# Fitting a nanobody to an alpha-glucosidase C-terminal domain

How does a binder cover a surface that is partly oily and partly charged? On this alpha-glucosidase C-terminal domain-containing protein from Eubacteriales, aromatic and aliphatic side chains lie among arginines, lysines and asparagines. A partner must bury the greasy groups without stranding the polar ones. Every structure and binding change described here is a computational prediction, not an observation.

Target sequence: MFLNKKLIELRKNEDVIAYGDYIQLLEDHPKVYAYERNYNGEKLLVINNFYGEECLVDLSKEIEGLENYNKSILISNYKDSTLDLLNLKLRPYESIVYKLEK

Starting nanobody (VHH): QVQLQESGGGLVQAGGSLRLSCAASGRTPPIYSMAWFRQTPGKEREFVAAIFFIEMGPLYADSVKGRLTISRGNAKNTVSLQMNVLKPDDTAVYYCAAGLRFSSPGPSYWGQGTQVTVSS

In silico complex, binder last:
Amino acid sequence: MFLNKKLIELRKNEDVIAYGDYIQLLEDHPKVYAYERNYNGEKLLVINNFYGEECLVDLSKEIEGLENYNKSILISNYKDSTLDLLNLKLRPYESIVYKLEK
Amino acid sequence: QVQLQESGGGLVQAGGSLRLSCAASGRTPPIYSMAWFRQTPGKEREFVAAIFFIEMGPLYADSVKGRLTISRGNAKNTVSLQMNVLKPDDTAVYYCAAGLRFSSPGPSYWGQGTQVTVSS
Repeated sequence: MFLNKKLIELRKNEDVIAYGDYIQLLEDHPKVYAYERNYNGEKLLVINNFYGEECLVDLSKEIEGLENYNKSILISNYKDSTLDLLNLKLRPYESIVYKLEK
Repeated sequence: QVQLQESGGGLVQAGGSLRLSCAASGRTPPIYSMAWFRQTPGKEREFVAAIFFIEMGPLYADSVKGRLTISRGNAKNTVSLQMNVLKPDDTAVYYCAAGLRFSSPGPSYWGQGTQVTVSS
């Protein structure tokens, strides 16, 4: 089984996961890969460092009005991932799912 | 422990197709994502494609967009990589990897790799 109880519950409770539109972000970045999902004013941001070195990312150019969102972390493979999306430092293989709400 | 087994590699002429599979077995803890990486001799492993099991939205490296497709496989606990319009530059050992929550640094499990060779 690829999913656990927590992941299944998130899928049930988050409309943006079920119905959100898909847009790939950071298309020019050589090592960091991201996409967003959008539904009814809510945004899911999935961002991944797929390499073994630290990468710095500024998402303000990818997401208009980024400062106007309330930000929270739904999933991370690190315990202490940052909410600072203007100076996002992704550690080796760091993978984060953010929820953005207005 | 999770064991990942790749299959489906081989020799193919440019423009051809291959389908890679990765099967997860053993004691399977919750897996958040699975990915394909590839490596040529003397170079670092590079990202190819990833799938996320909550919403199944894929991510692809720019060099493979439109040609490679990652998906859940037909068999239980498998993912696959459909590889179309293959180029000599796609020649590499392809590794399956699985990510677990709170797993750092990097993917928690790697397969042993399967060779893909694309002749001109």

Numbering is sequential along each chain and follows no antibody scheme. Each mutant is compared with the parent, the best design so far. Substitutions are always in the binder.

## 1. L59G and F102I

L59, in CDR2, lies against target Q24, Y33, A34, Y35 and F50, while F102, in CDR3, rests on target K79. Predicted binding with L59G and F102I worsens greatly. No reliable pose emerges. Glycine probably leaves the aromatic patch uncovered, though F102I may contribute.

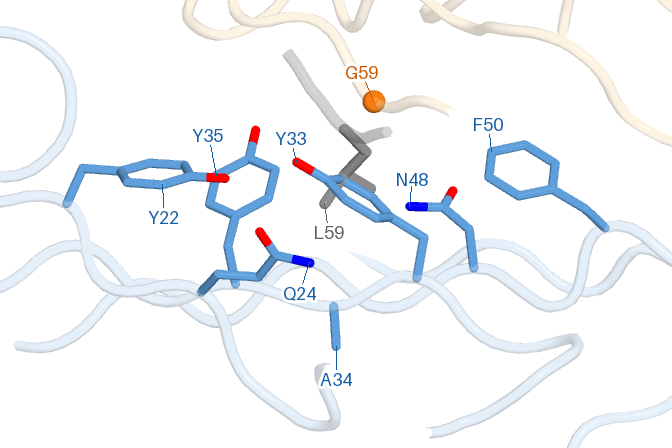
L59G near target Y33, Y35 and F50, with the old side chain gray, the new one orange and target residues blue. Dashes in these pictures mark polar contacts in a single prediction; a bond that most other predictions lack is treated as absent in the text.

## 2. L59Y and S103N

L59Y enlarges the leucine on that patch, and S103N changes a CDR3 residue whose backbone pairs with target N77. Versus the parent, this mutant is predicted to bind far worse. Its placement is uncertain, but a rigid phenol may fit poorly where a branched leucine sits.

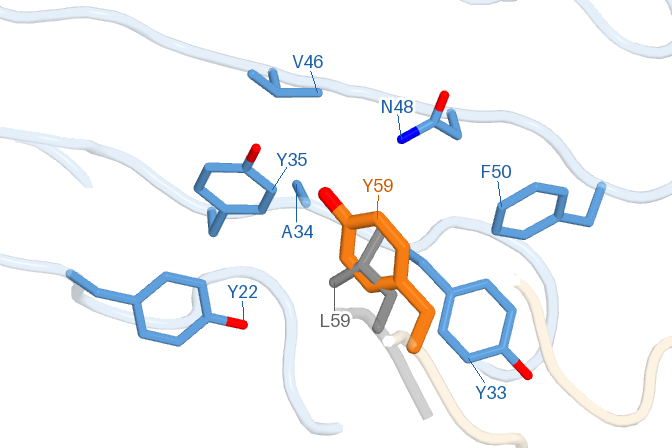
L59Y beside target Y33, Y35 and F50.

## 3. Y32N, R101K and P105S

Y32, in CDR1, contacts target L7 and I75. In CDR3, R101 grazes target L74, S76 and N77, and P105 grazes target Y78, P92 and Y93. One would expect this mutant to bind more weakly than the parent. The complex is poorly defined. Asparagine is a plausible liability among aliphatic neighbours, but its effect is not isolated.

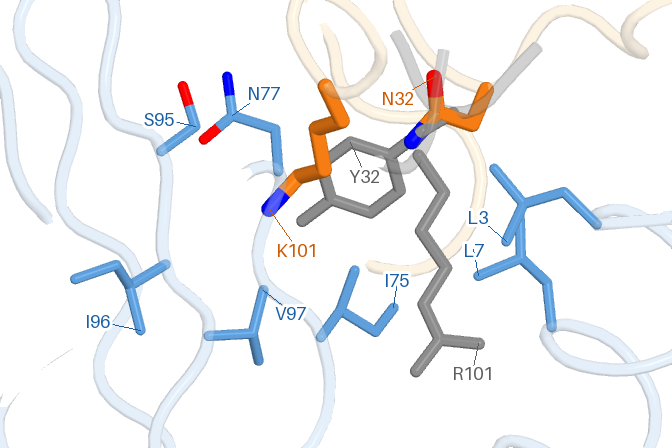
Y32N and R101K with target L7, I75 and N77.

## 4. P30S, M34L and I54A

In CDR1, P30 touches target N4 and M34 touches target F2. I54, in CDR2, lies against target L7, R11, I17 and I75, and its backbone hydrogen-bonds to that arginine. If all three substitutions are made, the binder is predicted to bind worse.

S30 and A54 only brush the target, and L34 has no lasting contact. New hydrogen bonds from binder P29 and Y32 to target N4 and S95, respectively, apparently cannot offset the lost packing.

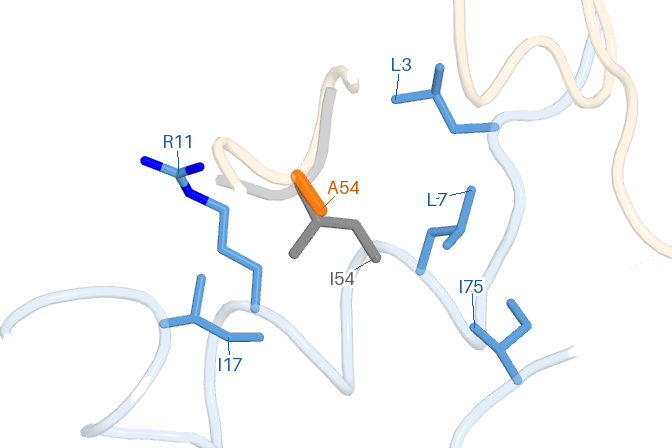
I54A among target L7, R11, I17 and I75.

## 5. L59F and F102S

L59F puts a ring on the target's aromatic patch, and F102S removes the one resting on target K79. In this mutant, predicted recognition is poorer than in the parent. No dependable pose is found, but hydrophobicity alone may be insufficient at position 59.

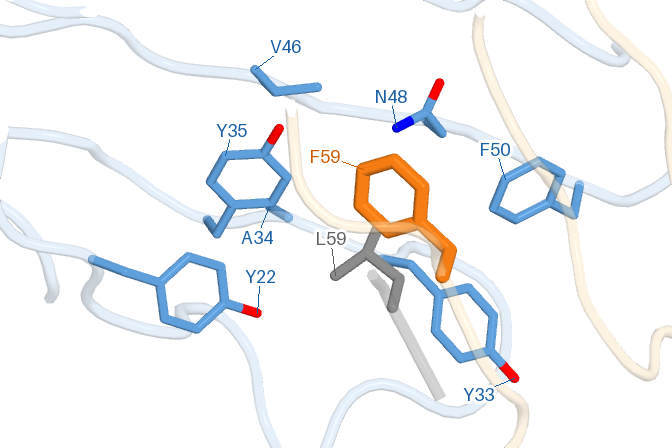
L59F near target Y33, Y35 and F50.

## 6. F53L and G106E

F53, in CDR2, covers target F2 and L3 and makes a backbone hydrogen bond to target R11. G106, in CDR3, skims target P92 and Y93. Were the binder to take on both substitutions, the predicted result would be weaker binding. The pose is unresolved, so either the lost ring or the added charge could be responsible.

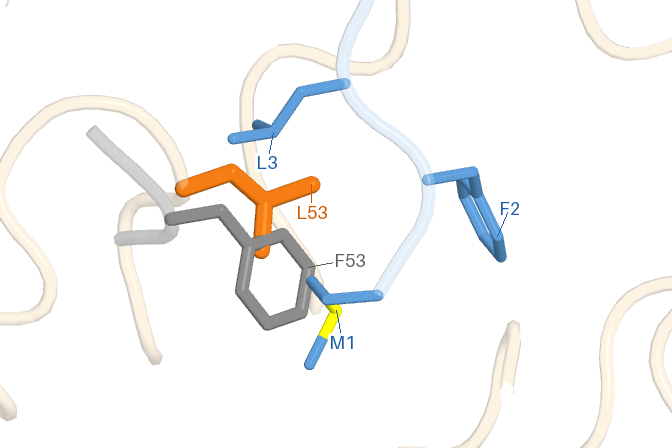
F53L beside target M1, F2 and L3.

## 7. P30F, F53S and F102Y

These substitutions alter the residues touching target N4, target F2 and L3, and target K79, respectively. Modelled binding with the trio worsens. Again the binder cannot be placed with confidence. Both mutants lacking F53 fare poorly, which suggests, without proving, that its ring matters.

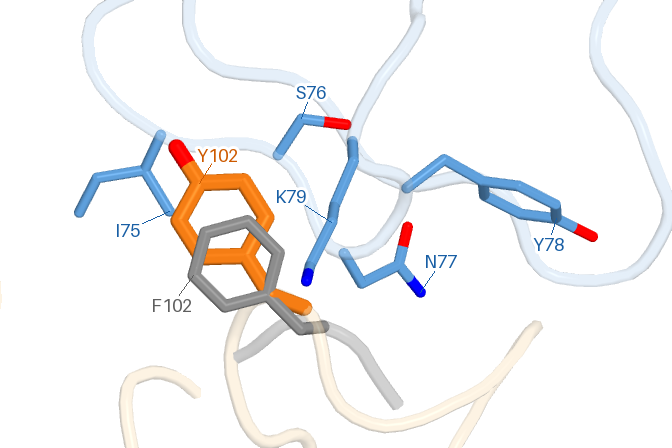
F102Y near target S76, N77, Y78 and K79.

## 8. F102W

Here the ring on target K79 is enlarged on its own. Versus the parent, F102W is predicted to bind about equally well. Tryptophan also reaches target Y78, but binder I54 leaves target I17 and binder N77 loses its hydrogen bond to target M1. The gain and losses may cancel, and the parent stays.

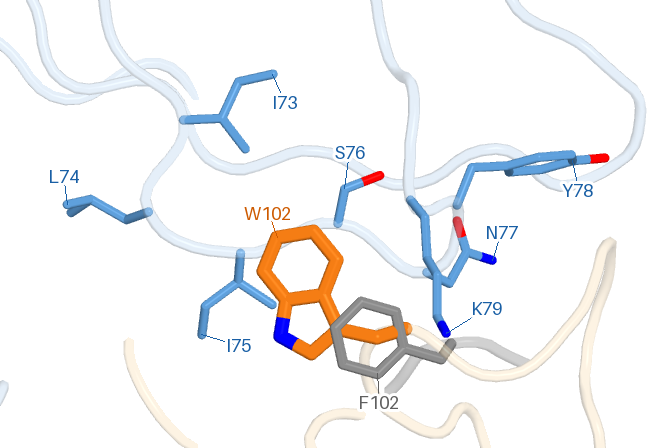
F102W with target I75, Y78 and K79.

## 9. I31L and F102Y

I31, in CDR1, both lies against target F2 and pairs with its backbone. F102 contacts target K79. One would expect this mutant to bind more weakly than the parent.

Y102 touches target Y78 and K79 and forms backbone hydrogen bonds with target S76 and N77, whereas L31 has no steady contact. The lost hold on the target's N-terminus is the likelier cause, perhaps because leucine branches differently from isoleucine.

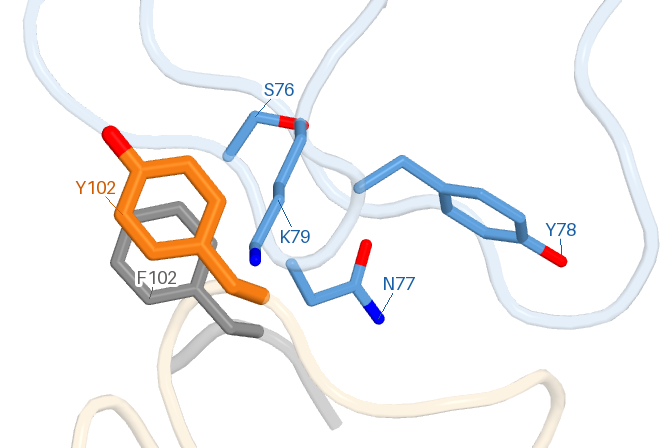
F102Y alongside target S76, N77, Y78 and K79.

## 10. F52W and L100T

F52, in CDR2, sits on target Y35, V46 and N48, while L100, in CDR3, hardly reaches target N77. If both are replaced, the binder is expected to bind about as well as the parent, which is retained.

W52 keeps target V46 but trades Y35 and N48 for I75, S95 and V97. T100 remains peripheral. The larger ring seems to exchange one hydrophobic footing for another.

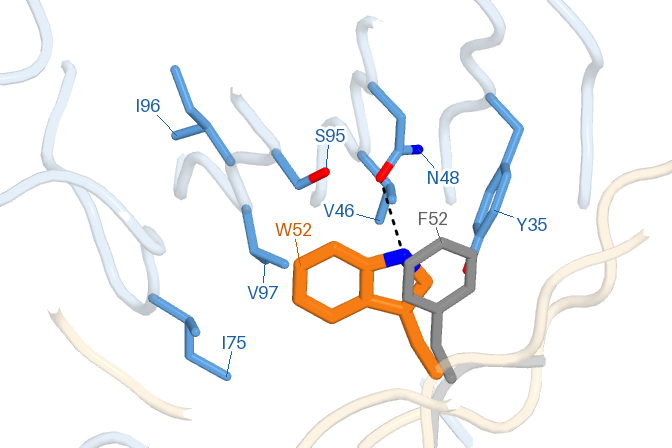
F52W among target Y35, V46, I75, S95 and V97.

## 11. E55A, P58W and L59H

In CDR2, E55 hydrogen-bonds to target Y35 and forms a salt bridge with target R37. The P58 backbone bonds to target Y22, and L59 covers the aromatic patch. In this mutant, computed recognition is poorer than in the parent. No clear pose results. Removing the acid while reshaping the loop probably disturbs several interactions at once.

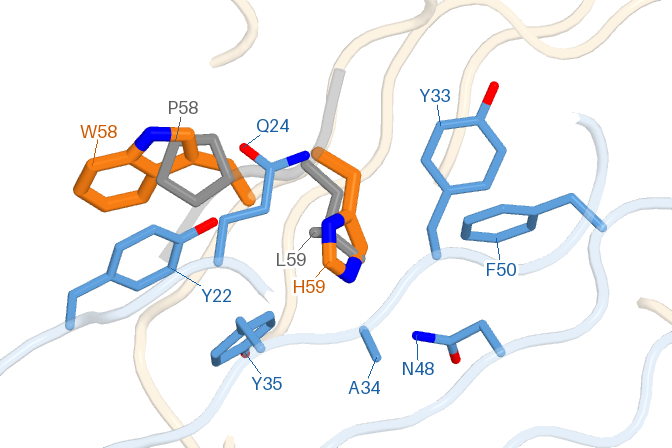
L59H and P58W near target Y22, Y33, Y35 and F50.

## 12. Y32R, L100H and R101K

Y32 rests on target L7 and I75, while L100 and R101 make only glancing contact around target N77. Were the binder to take on these substitutions, a large loss of binding would be predicted. The geometry is uncertain. Charge beside aliphatic groups may be costly, although R101K is common to this mutant and mutant 3 and cannot be excluded.

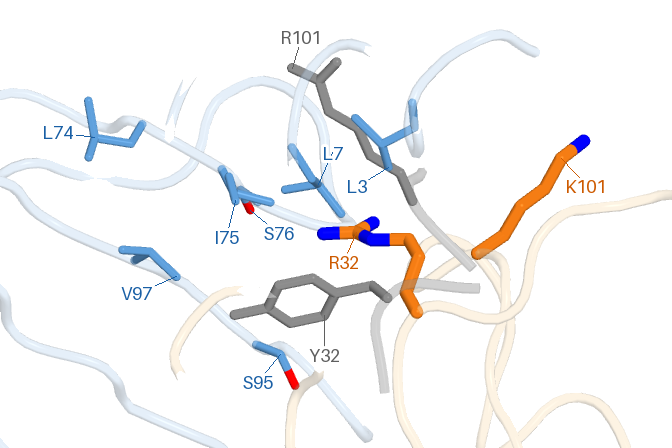
Y32R and R101K with target L7, L74, I75 and S76.

## 13. L59D

The leucine against target Y33, Y35 and F50 becomes an aspartate. Predicted binding with L59D worsens sharply, and no trustworthy pose remains. This substitution does isolate position 59. Burying a carboxylate is probably expensive, and the other replacements suggest that leucine's shape matters too.

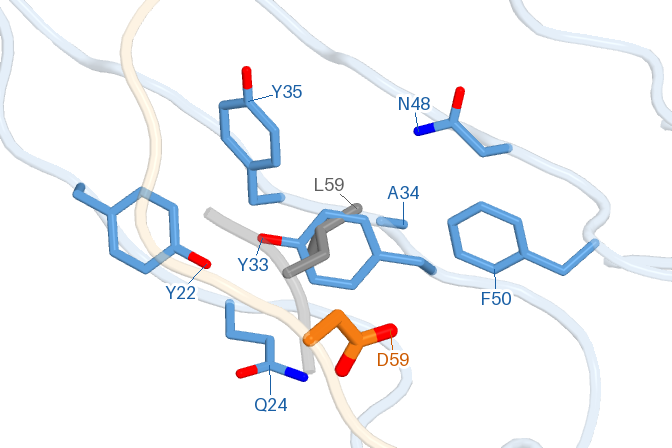
L59D facing target Y33, Y35 and F50.

## 14. Y32L

The tyrosine on target L7 and I75 becomes a leucine. Versus the parent, Y32L is predicted to bind better, and it becomes the new parent.

L32 keeps only target L7. Elsewhere, binder G57 gains a backbone hydrogen bond to target Y35 and binder R101 bonds to target S95, while binder P30, F52 and I54 lose some packing. A compact nonpolar side chain may let the loops settle more favorably, consistent with the poor showing of asparagine and arginine here.

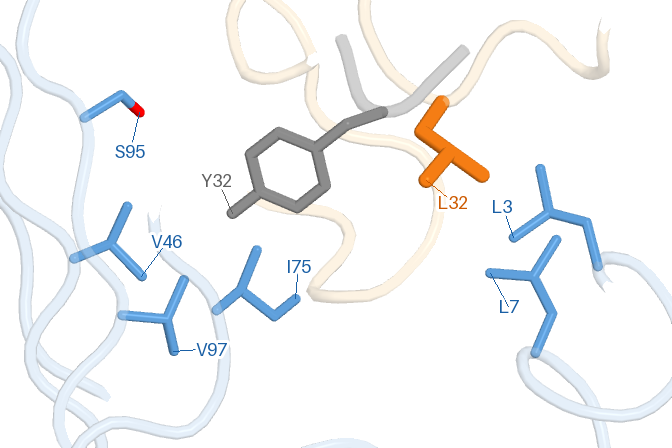
Y32L among target L7, V46, I75 and V97.

## 15. P29D and E55D

P29, in CDR1, has no stable contact. In the current parent, E55 makes only a backbone hydrogen bond to target R37. One would expect this mutant to bind much more tightly, and both substitutions are carried forward.

D55 lies against target Y35 and R37, hydrogen-bonding to the first and forming a salt bridge with the second. D29 merely brushes target M1. Binder L32 reaches target I75, and binder F52 regains target Y35. The shorter acid plausibly places its charge better, but P29D may share the credit.

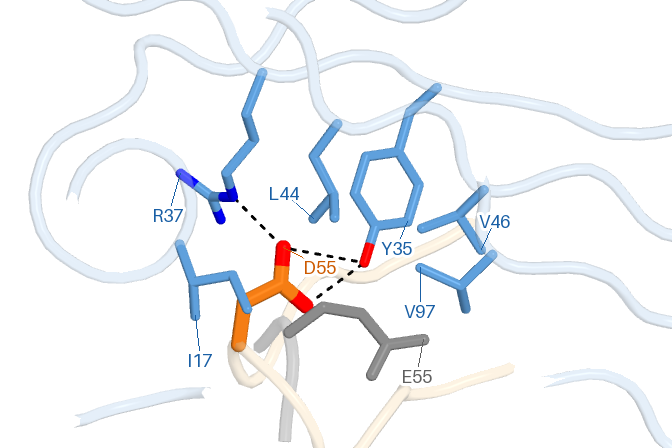
E55D beside target Y35 and R37.

## 16. S104D, P107L and S108P

Of these CDR3 residues, only P107 has a steady contact, with target Y93. If all three are replaced, the binder is predicted to bind better, and this mutant becomes the parent.

Both L107 and P108 now rest on target Y93, while D104 stays clear. Binder L100 gains target I75 and S76, although several contacts with target F2 disappear. Fuller cover of the tyrosine, perhaps with a repositioned loop, may explain the joint gain.

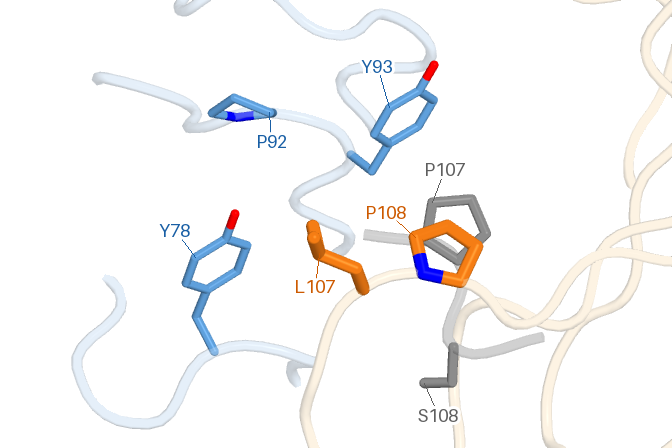
P107L and S108P near target Y78, P92 and Y93, with the old binder laid onto the new pose.

## 17. F102W and S103T

In this parent, F102 touches target K6 and S103 has no persistent contact. In the double mutant, predicted recognition is about equal to the parent's, so neither substitution is kept.

W102 spreads over target I73, I75, S76 and K79, and T103 hydrogen-bonds to target N77. However, binder L100 leaves target I75 and S76, and binder L32 leaves target L7. Contacts appear to be redistributed with little net gain.

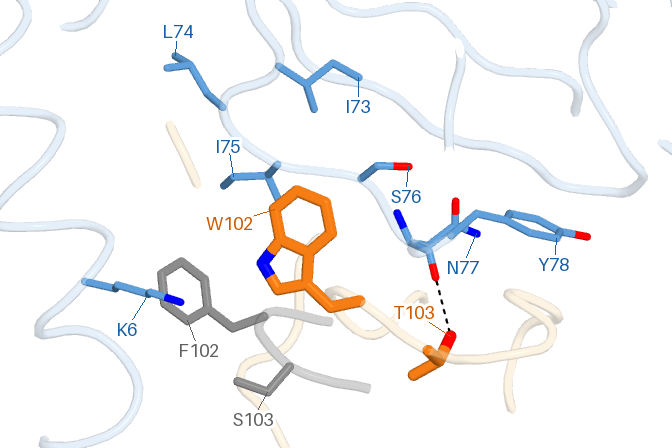
F102W and S103T near target K6, I75, S76 and N77, with the old binder laid onto the new pose.

## 18. P30T and G99R

P30 contacts target N4, and G99, in CDR3, scarcely touches target N77. Were the binder to take on both substitutions, little change in binding would be predicted. The parent stands.

R99 lies along target F50, Y93 and S95 and hydrogen-bonds to target N48 and the Y93 backbone. T30 only grazes target N4, and binder L32 and L100 lose target L7 and I75, respectively. Those losses, with the cost of desolvating arginine, may absorb the benefit.

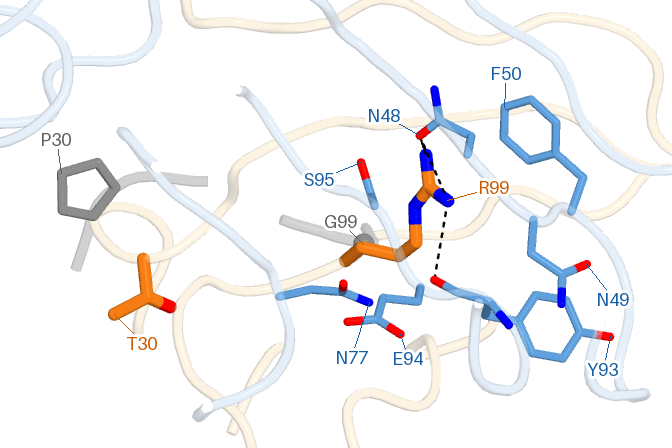
G99R and P30T, with target N48, F50, Y93 and S95.

## 19. F102W

The phenylalanine on target K6 is now enlarged alone. Computed binding with F102W holds roughly steady, and the parent is unchanged. W102 covers target I73 through S76, plus K79, while binder L100 again loses target I75 and S76. The two side chains seem to compete for one surface.

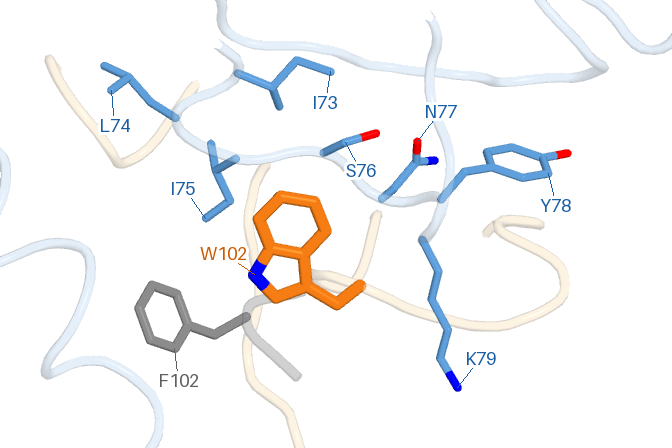
F102W along target I73, I75, S76 and K79, with the old binder laid onto the new pose.

## What this target asks of a binder

The best design is mutant 16, carrying P29D, Y32L, E55D, S104D, P107L and S108P. It has a confidently modelled interface and is predicted to bind far better than the starting nanobody.

Final sequence: QVQLQESGGGLVQAGGSLRLSCAASGRTDPILSMAWFRQTPGKEREFVAAIFFIDMGPLYADSVKGRLTISRGNAKNTVSLQMNVLKPDDTAVYYCAAGLRFSDPGLPYWGQGTQVTVSS

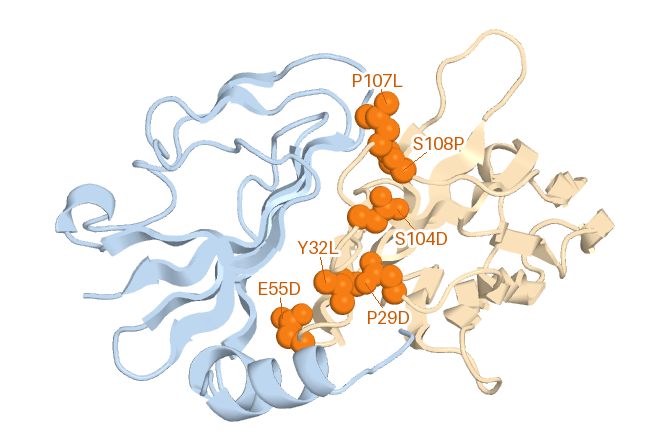
The whole final complex, with the target pale blue, the binder pale orange and side chains that differ from the start as orange spheres.

The predictions favor a closely fitted CDR2. Binder L59 covers target Y33, Y35 and F50, and an aromatic residue at 52 lies over target V46. Binder F53 and I54 sit by the target's N-terminal region, with their backbones bonded to target R11. A short acid at 55 meets target Y35 and R37. Framework F37 and F47, never varied here, also cover target F50.

In the other loops, the predictions favor leucine at 32 against target L7 and I75, and leucine and proline at 107 and 108 over target Y93. Of the retained substitutions, only Y32L is tested alone.

They disfavor replacing L59 and, less certainly, trimming F53 or I54, disturbing I31, or putting asparagine or arginine at 32. Extra bulk at 52, 99 or 102 brings no clear predicted gain, probably because its new contacts come at the expense of existing ones.